Designing an antibody Fv against ATP synthase F1 subunit epsilon

The target, subunit epsilon from an unclassified Candidatus Pelagibacterales bacterium: MSDLFNFSVVTPEQTYLDGEASMVVVPGIEGDIGFLANHANIITSLRPGTIVVTSDKDTNSFNVEKGFVKFSENKLLVVAEGIVSE

The starting Fv: VH: QVQLVQSGGGVVQPRRSLRLSCAASGFTFSSKDMHWVRQAPGKGLEWVAVILNDGSATYYADSVKGRFTVSRDNSKNTLYLQMNSLRAEDTSVYYCAREGPLDPKSKGYTLVLDTWGQGTLVTVSS VL: QPVLTQPPSASGSPGQRVTISCSGSSSNIGSFLVNWYQQLPGTAPKLLIYSNNKRPSGVPDRFSGSKSGTSASLAISGLQSEDEAVYYCAALDASLITEEVFGGGTKLTVL

Backbone model:
């Protein structure tokens, strides 16, 4: 039912996760940001916190210590350091 | 026809300022993030700056941060680079470039500069 | 000084195949898709290959790209005199905010 967009989570060591999502919530430096398909273009830094990825079937989450996000061309890039599974 | 036509440039003394322009046509300028890339004489390419499609954010290479300002006027389809406190090492051909669409089928992520202006030479000389 | 390492030059005769290497690290080529740009003498760079191995419209299929681990390669088959140019690899780097890094460029000479 939900529109999908592609996302990538990347660390300095590797691509951590690639996929499609209906929603991704990130801990932006100025507050949490919820990404949906066709979100406005944005680049912003992350604070320590939890990233939550929702697909039509599943919800997945993981913690990050810092990084940034870019949404552009209906794709989300998350560049992260200090990823810790819950 | 997608086209980026640059103007401005010239010879300036150190510590002076210069403003470059990049006029866009053949695409919806207000939908695209835009970049500046420079090339020192006889050298390779160096990324300089980006401005988001609506002008809401800008980012700069460390070598120009605090001295250069990228801006855009979406009503005139024009991208600008204001270069202040110029130094000899800023001598380069400056290119404007359009960020192209991402391939939705590829795994992974990249930044694609799919269209480039013709370049504008800036010479900083005493 | 370039984050991505390319040989400074390469050469080949018409009709031959030439490869140009690009070596990086886990934070750039290892984590992001690679692009290649062609710069003919006296002109602006032009997108040649994007997303490791894809060709934009108008680029002949004798140009091909590949990536393995932290290295990328551009191959040019059926070499022609008009292929004489400087070739740059490019990728994002995870240690930099939205900055694309370029190789130092490889000057291809057609003998």
């Amino acid at each position: 039912m939900s529109d999908l967009f592609n996302f990538s989570v990347v660390t300095p060591e590797q691509t951590y996760l690639d996929g499609e999502a209906s929603m991704v919530v990130v801990p932006g430096i100025e507050g949490d940001i919820g990404f949906l398909a066709n979100h406005a273009n944005i680049i912003t830094s992350l604070r320590p916190g939890t990233i939550v990825v929702t697909s039509d079937k599943d919800t997945n989450s993981f913690n990050v210590e810092k990084g940034f996000v870019k949404f552009s061309e209906n794709k989300l890039l998350v560049v992260a350091e200090g990823i810790v599974s819950e | 026809q997608v086209q980026l036509v640059q103007s401005g440039g010239g010879v300036v003394q150190p510590r002076r300022s210069l403003r470059l322009s990049c006029a866009a046509s053949g695409f919806t300028f207000s939908s695209k993030d835009m970049h500046w890339v420079r090339q020192a004489p006889g050298k390779g390419l160096e990324w300089v700056a980006v401005i988001l499609n609506d002008g809401s954010a800008t980012y700069y290479a460390d070598s120009v941060k605090g001295r250069f300002t990228v801006s855009r006027d979406n009503s005139k389809n024009t991208l600008y680079l204001q270069m202040n406190s110029l130094r000899a090492e800023d001598t380069s051909v400056y290119y404007c470039a359009r960020e192209g669409p991402l391939d939705p089928k590829s795994k992974g992520y990249t930044l694609v500069l799919d269209t480039w202006g013709q370049g504008t030479l800036v010479t900083v000389s005493s | 000084q370039p984050v991505l390492t390319q040989p400074p030059s390469a050469s080949g005769s018409p009709g031959q195949r030439v490869t140009i290497s690009c070596s990086g690290s886990s934070s750039n080529i290892g984590s992001f898709l690679v692009n290649w740009y062609q710069q003919l003498p006296g002109t602006a760079p032009k997108l040649l290959i994007y997303s490791n191995n894809k060709r934009p419209s108008g680029v002949p299929d004798r140009f091909s790209g590949s990536k393995s681990g932290t290295s990328a390669s551009l191959a040019i088959s059926g070499l022609q005199s008009e292929d004489e140019a400087v070739y740059y690899c490019a990728a994002l780097d995870a240690s930099l905010i939205t900055e694309e890094v370029f190789g130092g460029g490889t000057k291809l000479t057609v003998l």

The site is mostly strands, with a few loop residues. The heavy chain meets target Asn41, Ile43, Lys70, Glu73 and Lys75, while the light chain covers target Val10 to Thr15 and Phe68. Both reach target Leu77.

Numbering is sequential along each chain, and antibody residues are labelled heavy or light. All structures and effects on binding are computed, and none has been tested by experiment.

Candidate 1. Swapping in heavy Gly108Ile is predicted to leave a much weaker binder. The CDR-H3 glycine makes a backbone hydrogen bond to target Lys75, whereas isoleucine only grazes Lys75 and Ser8. Heavy Tyr109 gains a hydrogen bond to target Lys70, but heavy Pro104 and light Ser31 lose backbone bonds. In these surroundings, the branched side chain may unsettle the loop.

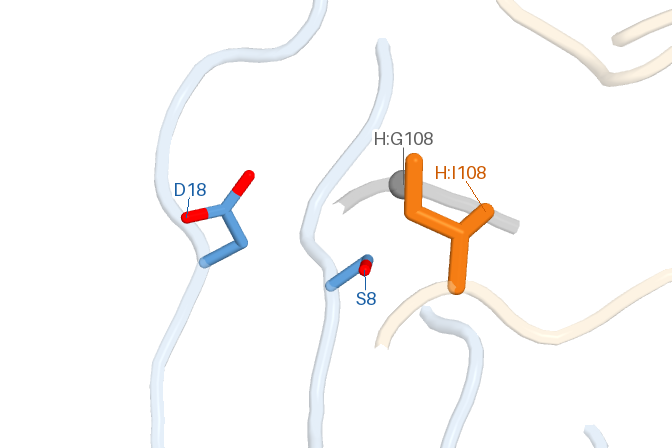
Heavy Gly108Ile near target Ser8 and Asp18, with the old side chain gray, the new one orange and target residues blue. Throughout, dashed lines are the polar contacts of just the one model drawn; the text counts only contacts that most of the models share.

Candidate 2. The modelled effect of light Ser27Asp on binding, judged against the working design, is a large reduction. The CDR-L1 serine rests against target Pro12 and shares a backbone hydrogen bond with it. With aspartate, no reliable pose emerges. Repulsion from nearby target Glu13 is a possible cause.

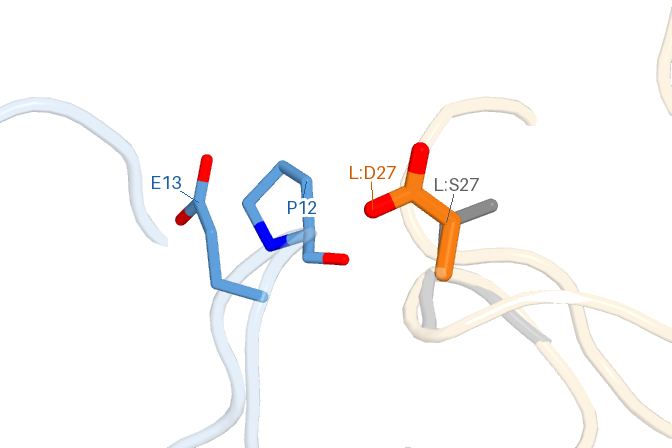
Light Ser27Asp, overlaid on the earlier pose, beside target Pro12 and Glu13.

Candidate 3. For predicted binding, heavy Asn53Leu is strongly detrimental. The CDR-H2 asparagine lies against target Asn41, but leucine meets target Glu73 in a different overall pose. The original side chain may help position the antibody at this polar patch.

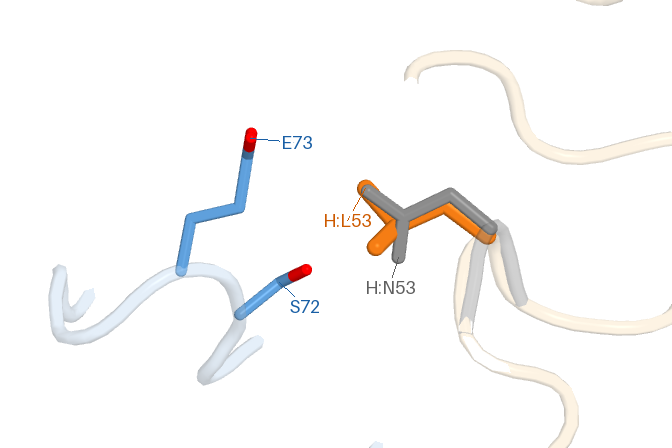
Heavy Asn53Leu near target Ser72 and Glu73, with the old binder overlaid on the new pose.

Candidate 4. The heavy Pro101Tyr + heavy Ser106Tyr + heavy Tyr109Phe + light Thr98Met variant is expected to bind far more weakly than the working design. Originally, heavy Pro101 and Ser106 skim target Glu73 and Lys75, heavy Tyr109 contacts target Leu77, and light Thr98 contacts target Ile43. The variant has no dependable pose. Added aromatic bulk could distort CDR-H3, but no single replacement can be blamed.

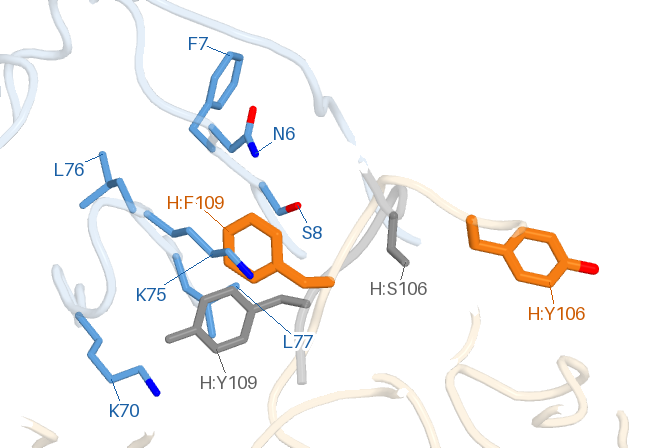
Heavy Tyr109Phe and Ser106Tyr, with target Asn6 to Ser8, Lys70 and Lys75 to Leu77.

Candidate 5. Adding heavy Leu102Gln + heavy Lys107Tyr + light Ser31Val + light Ala94Val should make modelled binding tighter. Heavy Gln102 keeps the leucine's contact with target Lys75. Heavy Tyr107 lies against target Asp18 and Gly19, where lysine only brushed Asp18. Light Val31 trades hydrogen bonds to target Thr11 and Thr15 for packing against Val10 and Gln14, and light Val94 reaches target Val79 as well as Pro12. Broader packing plausibly explains the joint gain, and this becomes the working design.

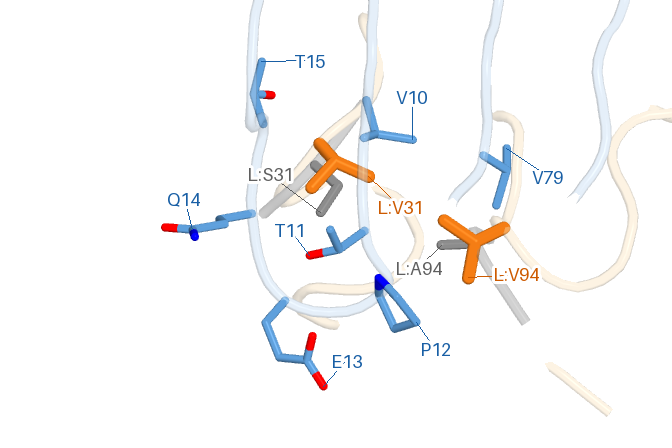
Light Ser31Val and Ala94Val beside target Val10 to Thr15 and Val79.

Candidate 6. All told, the heavy Glu99His variant is predicted to bind much more weakly. The CDR-H3 glutamate forms a salt bridge with target Lys70, which a mostly neutral histidine cannot reproduce. No trustworthy pose results, suggesting that this charge pair is an anchor.

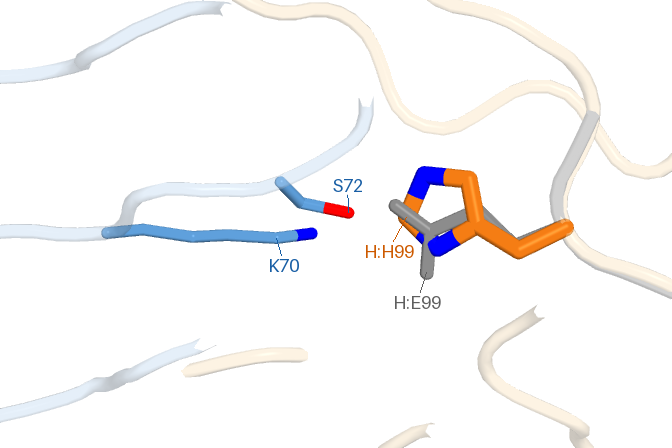
Heavy Glu99His, overlaid on the earlier pose, near target Lys70 and Ser72.

Candidate 7. Swapping in heavy Asp103Leu is expected to weaken binding greatly. The backbone hydrogen bond to target Lys75 survives, and heavy Gln102 even gains contact with target Glu73, so the contacts do not explain the loss. Aspartate may support the loop's shape.

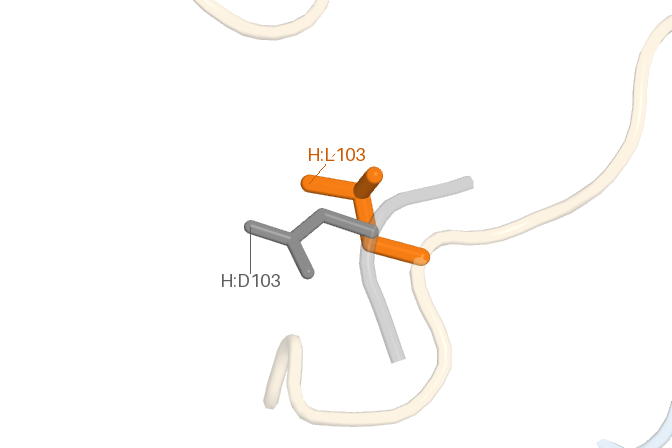
Heavy Asp103Leu, with no target residue close enough to be drawn.

Candidate 8. The predicted effect of heavy Tyr59Trp + heavy Ser106Ala + heavy Tyr107Leu + light Thr98His is a reduction in binding. Heavy Trp59 and light His98 still touch target Ile43, but the hydrogen bond from heavy Tyr59 to its backbone disappears. Heavy Ala106 keeps the backbone bond to target Lys75. Heavy Leu107 retains target Asp18 but loses Gly19, and light Ile97 leaves target Leu77. These small losses may add up.

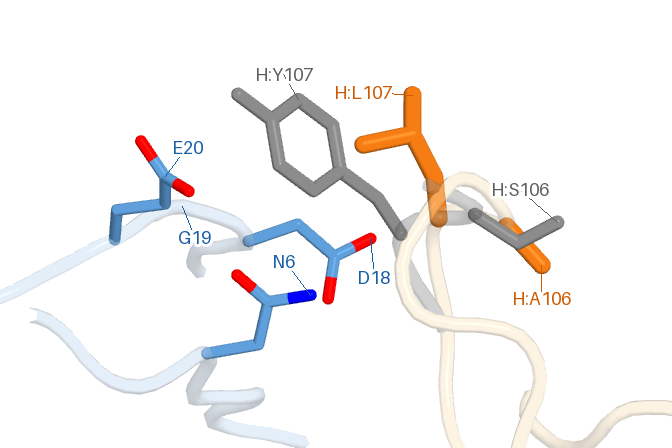
Heavy Tyr107Leu and Ser106Ala near target Asn6, Asp18, Gly19 and Glu20.

Candidate 9. For modelled binding, heavy Ser31Asp is essentially neutral. The CDR-H1 serine only grazes target Glu73, and aspartate does little more with Glu73 and Asn41. The position appears too peripheral for the charge to matter, and the working design stays unchanged.

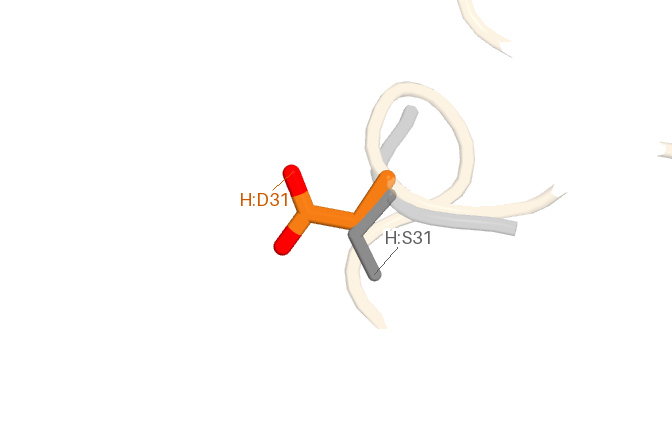
Heavy Ser31Asp, with no target residue near enough to show.

Candidate 10. The heavy Gly108Ile variant is predicted to be a stronger binder than the working design, and it is carried forward. Here glycine makes only glancing contacts, whereas isoleucine packs against target Ser8 and forms a backbone hydrogen bond to Lys75. Heavy Tyr109 gains a hydrogen bond to target Lys70, though it leaves Leu76, and light Ile97 leaves target Leu77. The same replacement cost the Lys75 bond in candidate 1. The changes from candidate 5 have probably repositioned the loop so that isoleucine fits.

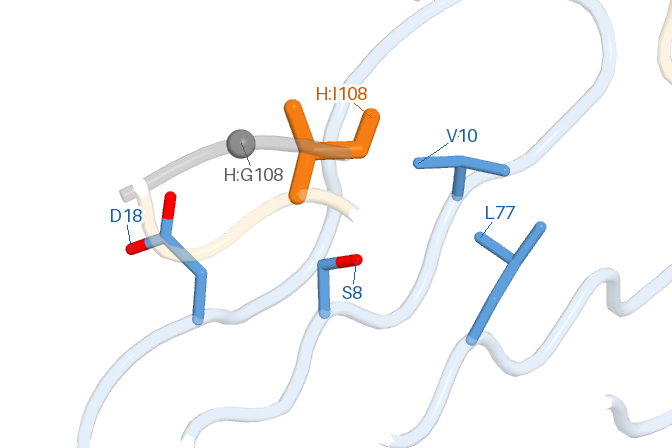
Heavy Gly108Ile among target Ser8, Val10, Asp18 and Leu77.

Candidate 11. Adding heavy Asn53Gln + heavy Gln102Tyr + heavy Asp103Val + heavy Tyr109Asn should make computed binding far weaker. The original residues engage target Asn41, Lys70, Ser72, Glu73, Lys75 and Leu77, and the variant has no reliable pose. Asparagine probably cannot cover the surface that the tyrosine ring does, but heavy positions 53 and 103 have also proved sensitive on their own.

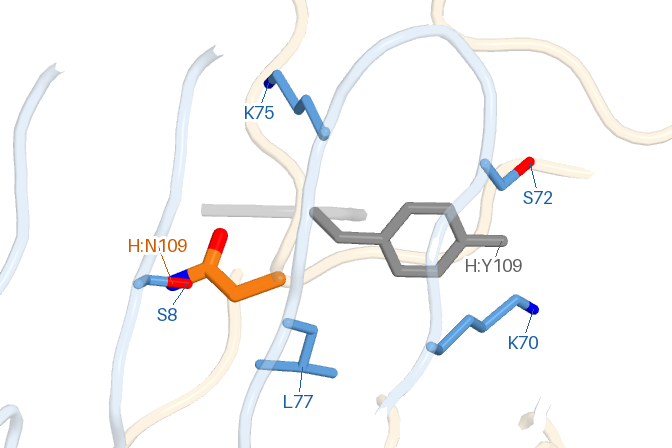
Heavy Tyr109Asn, overlaid on the earlier pose, with target Ser8, Lys70, Ser72, Lys75 and Leu77.

Candidate 12. All told, the heavy Gln102Glu + heavy Tyr107Lys + light Val31Ala variant is expected to bind much more weakly. Heavy Glu102 loses target Lys75 and hardly meets Glu73, perhaps repelled by it. Heavy Lys107 keeps target Asn6 but gives up Asp18 and Gly19, and light Ala31 no longer packs against target Gln14. Backbone bonds to target Asn6, Pro12 and Lys75 also vanish. A new salt bridge from heavy Asp33 to target Lys70 evidently does not compensate.

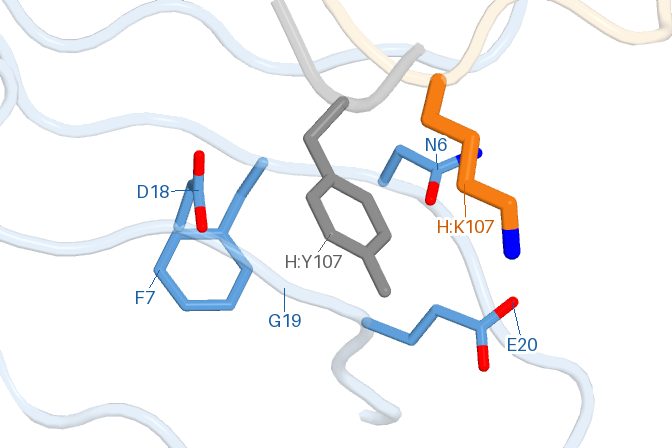
Heavy Tyr107Lys beside target Asn6, Phe7 and Asp18 to Glu20.

Candidate 13. Swapping in heavy Asp33Asn + heavy Tyr107Ser + light Phe32Gly + light Ile97Val is predicted to leave a far weaker binder. Heavy Asn33 shifts its hydrogen bond from target Asn41 to Ser72, and light Val97 trades target Ile43 for Gly67. Light Gly32 abandons target Val10 and Leu77, and heavy Lys32 loses its salt bridge to target Glu73. Heavy Ser107 adds hydrogen bonds to target Ser8 and Asp18, but these seem a poor exchange for the lost aromatic packing and charge pair.

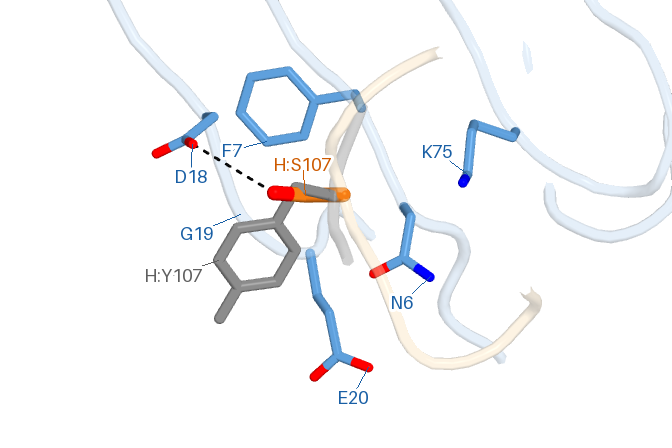
Heavy Tyr107Ser with target Asn6, Phe7, Asp18 to Glu20 and Lys75.

Candidate 14. The modelled effect of heavy Ser106Thr + heavy Tyr107Ile + light Ser95Phe on binding is an improvement, making this the working design. Heavy Thr106 loses a backbone bond to target Asn6 but adds a side-chain bond to Lys75. Heavy Ile107 preserves the tyrosine's packing against target Asn6, Asp18 and Gly19. Light Phe95 rests on target Pro12, where serine had no lasting contact, and heavy Ile108 now reaches target Leu77. Aromatic rings pack well against proline, although the credit cannot be divided.

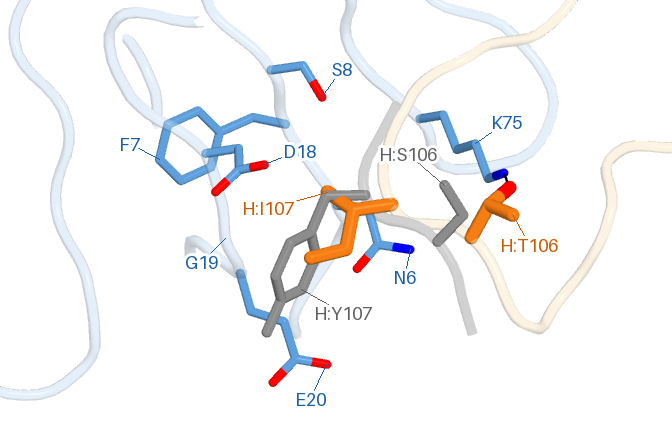
Heavy Tyr107Ile and Ser106Thr with target Asn6 to Ser8, Asp18 to Glu20 and Lys75.

Candidate 15. For predicted binding, heavy Lys32Gly + heavy Asn53Pro + heavy Ile107Phe + light Phe95Met is detrimental. Heavy Pro53 and Phe107 keep their predecessors' contacts. However, heavy Gly32 forfeits the salt bridge to target Glu73, light Met95 leaves target Pro12, and heavy Ile108 loses target Ser8 and Leu77. These losses seem to outweigh new bonds to target Asn6 and Lys70.

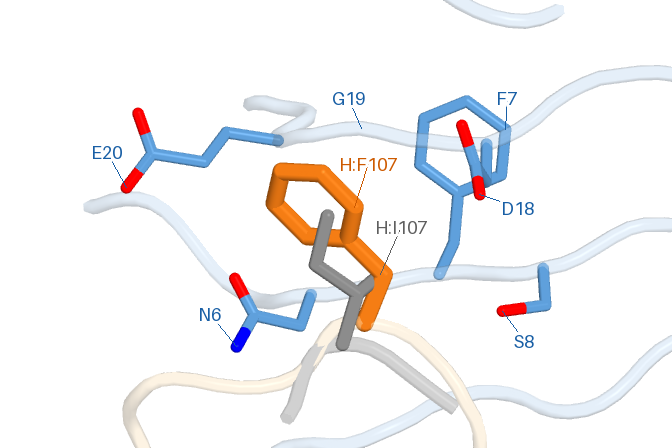
Heavy Ile107Phe beside target Asn6 to Ser8 and Asp18 to Glu20.

Candidate 16. The heavy Leu111Pro variant is expected to be a much weaker binder than the working design. Leucine only skims target Lys70, yet with proline no dependable pose is found. Proline restricts the backbone and lacks an amide hydrogen, so it may deform CDR-H3.

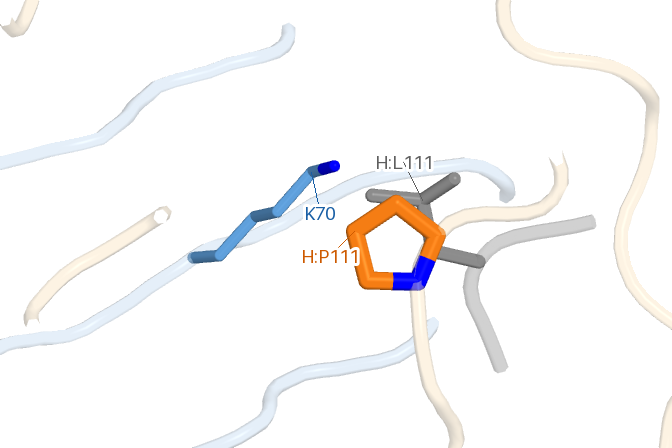
Heavy Leu111Pro, overlaid on the earlier pose, near target Lys70.

Candidate 14 is the best design overall, with a confidently modelled interface and far stronger predicted binding than the start. It carries heavy Leu102Gln + Ser106Thr + Lys107Ile + Gly108Ile and light Ser31Val + Ala94Val + Ser95Phe.

Its sequence: VH: QVQLVQSGGGVVQPRRSLRLSCAASGFTFSSKDMHWVRQAPGKGLEWVAVILNDGSATYYADSVKGRFTVSRDNSKNTLYLQMNSLRAEDTSVYYCAREGPQDPKTIIYTLVLDTWGQGTLVTVSS VL: QPVLTQPPSASGSPGQRVTISCSGSSSNIGVFLVNWYQQLPGTAPKLLIYSNNKRPSGVPDRFSGSKSGTSASLAISGLQSEDEAVYYCAALDVFLITEEVFGGGTKLTVL

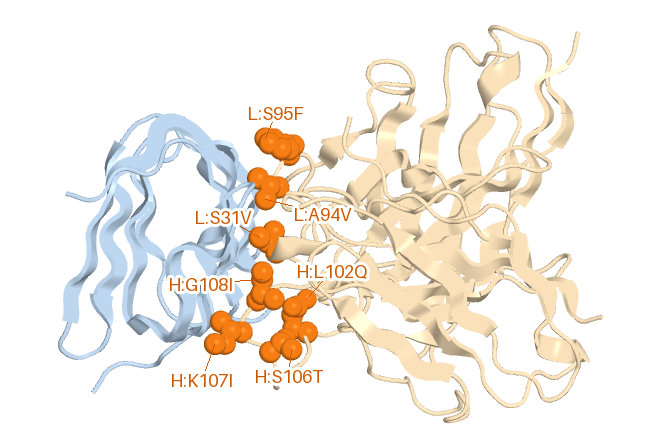
The final complex, with the target pale blue, the binder pale orange and side chains that differ from the start as orange spheres.

The predictions favor a binder that pairs complementary charges with close packing. Heavy Glu99 meets target Lys70, and heavy Lys32 meets target Glu73. Heavy Asp33 and Asn53 offer polar partners to target Asn41, while heavy Tyr59 holds target Ile43. Heavy Gln102, Asp103 and Thr106 hydrogen-bond to target Lys75. Heavy Ile107, Ile108 and Tyr109 cover the neighboring strands, with Ile108 favored only in a suitably arranged loop. On the light chain, nonpolar Val31, Phe32, Val94, Phe95 and Ile97 suit target Val10, Pro12, Phe68, Leu77 and Val79, although their individual contributions are not isolated.

The predictions argue against aspartate at light 27, leucine at heavy 53 or 103, histidine at heavy 99 and proline at heavy 111. They also disfavor combinations that break the original salt bridges or strip away nonpolar packing, even when new hydrogen bonds appear.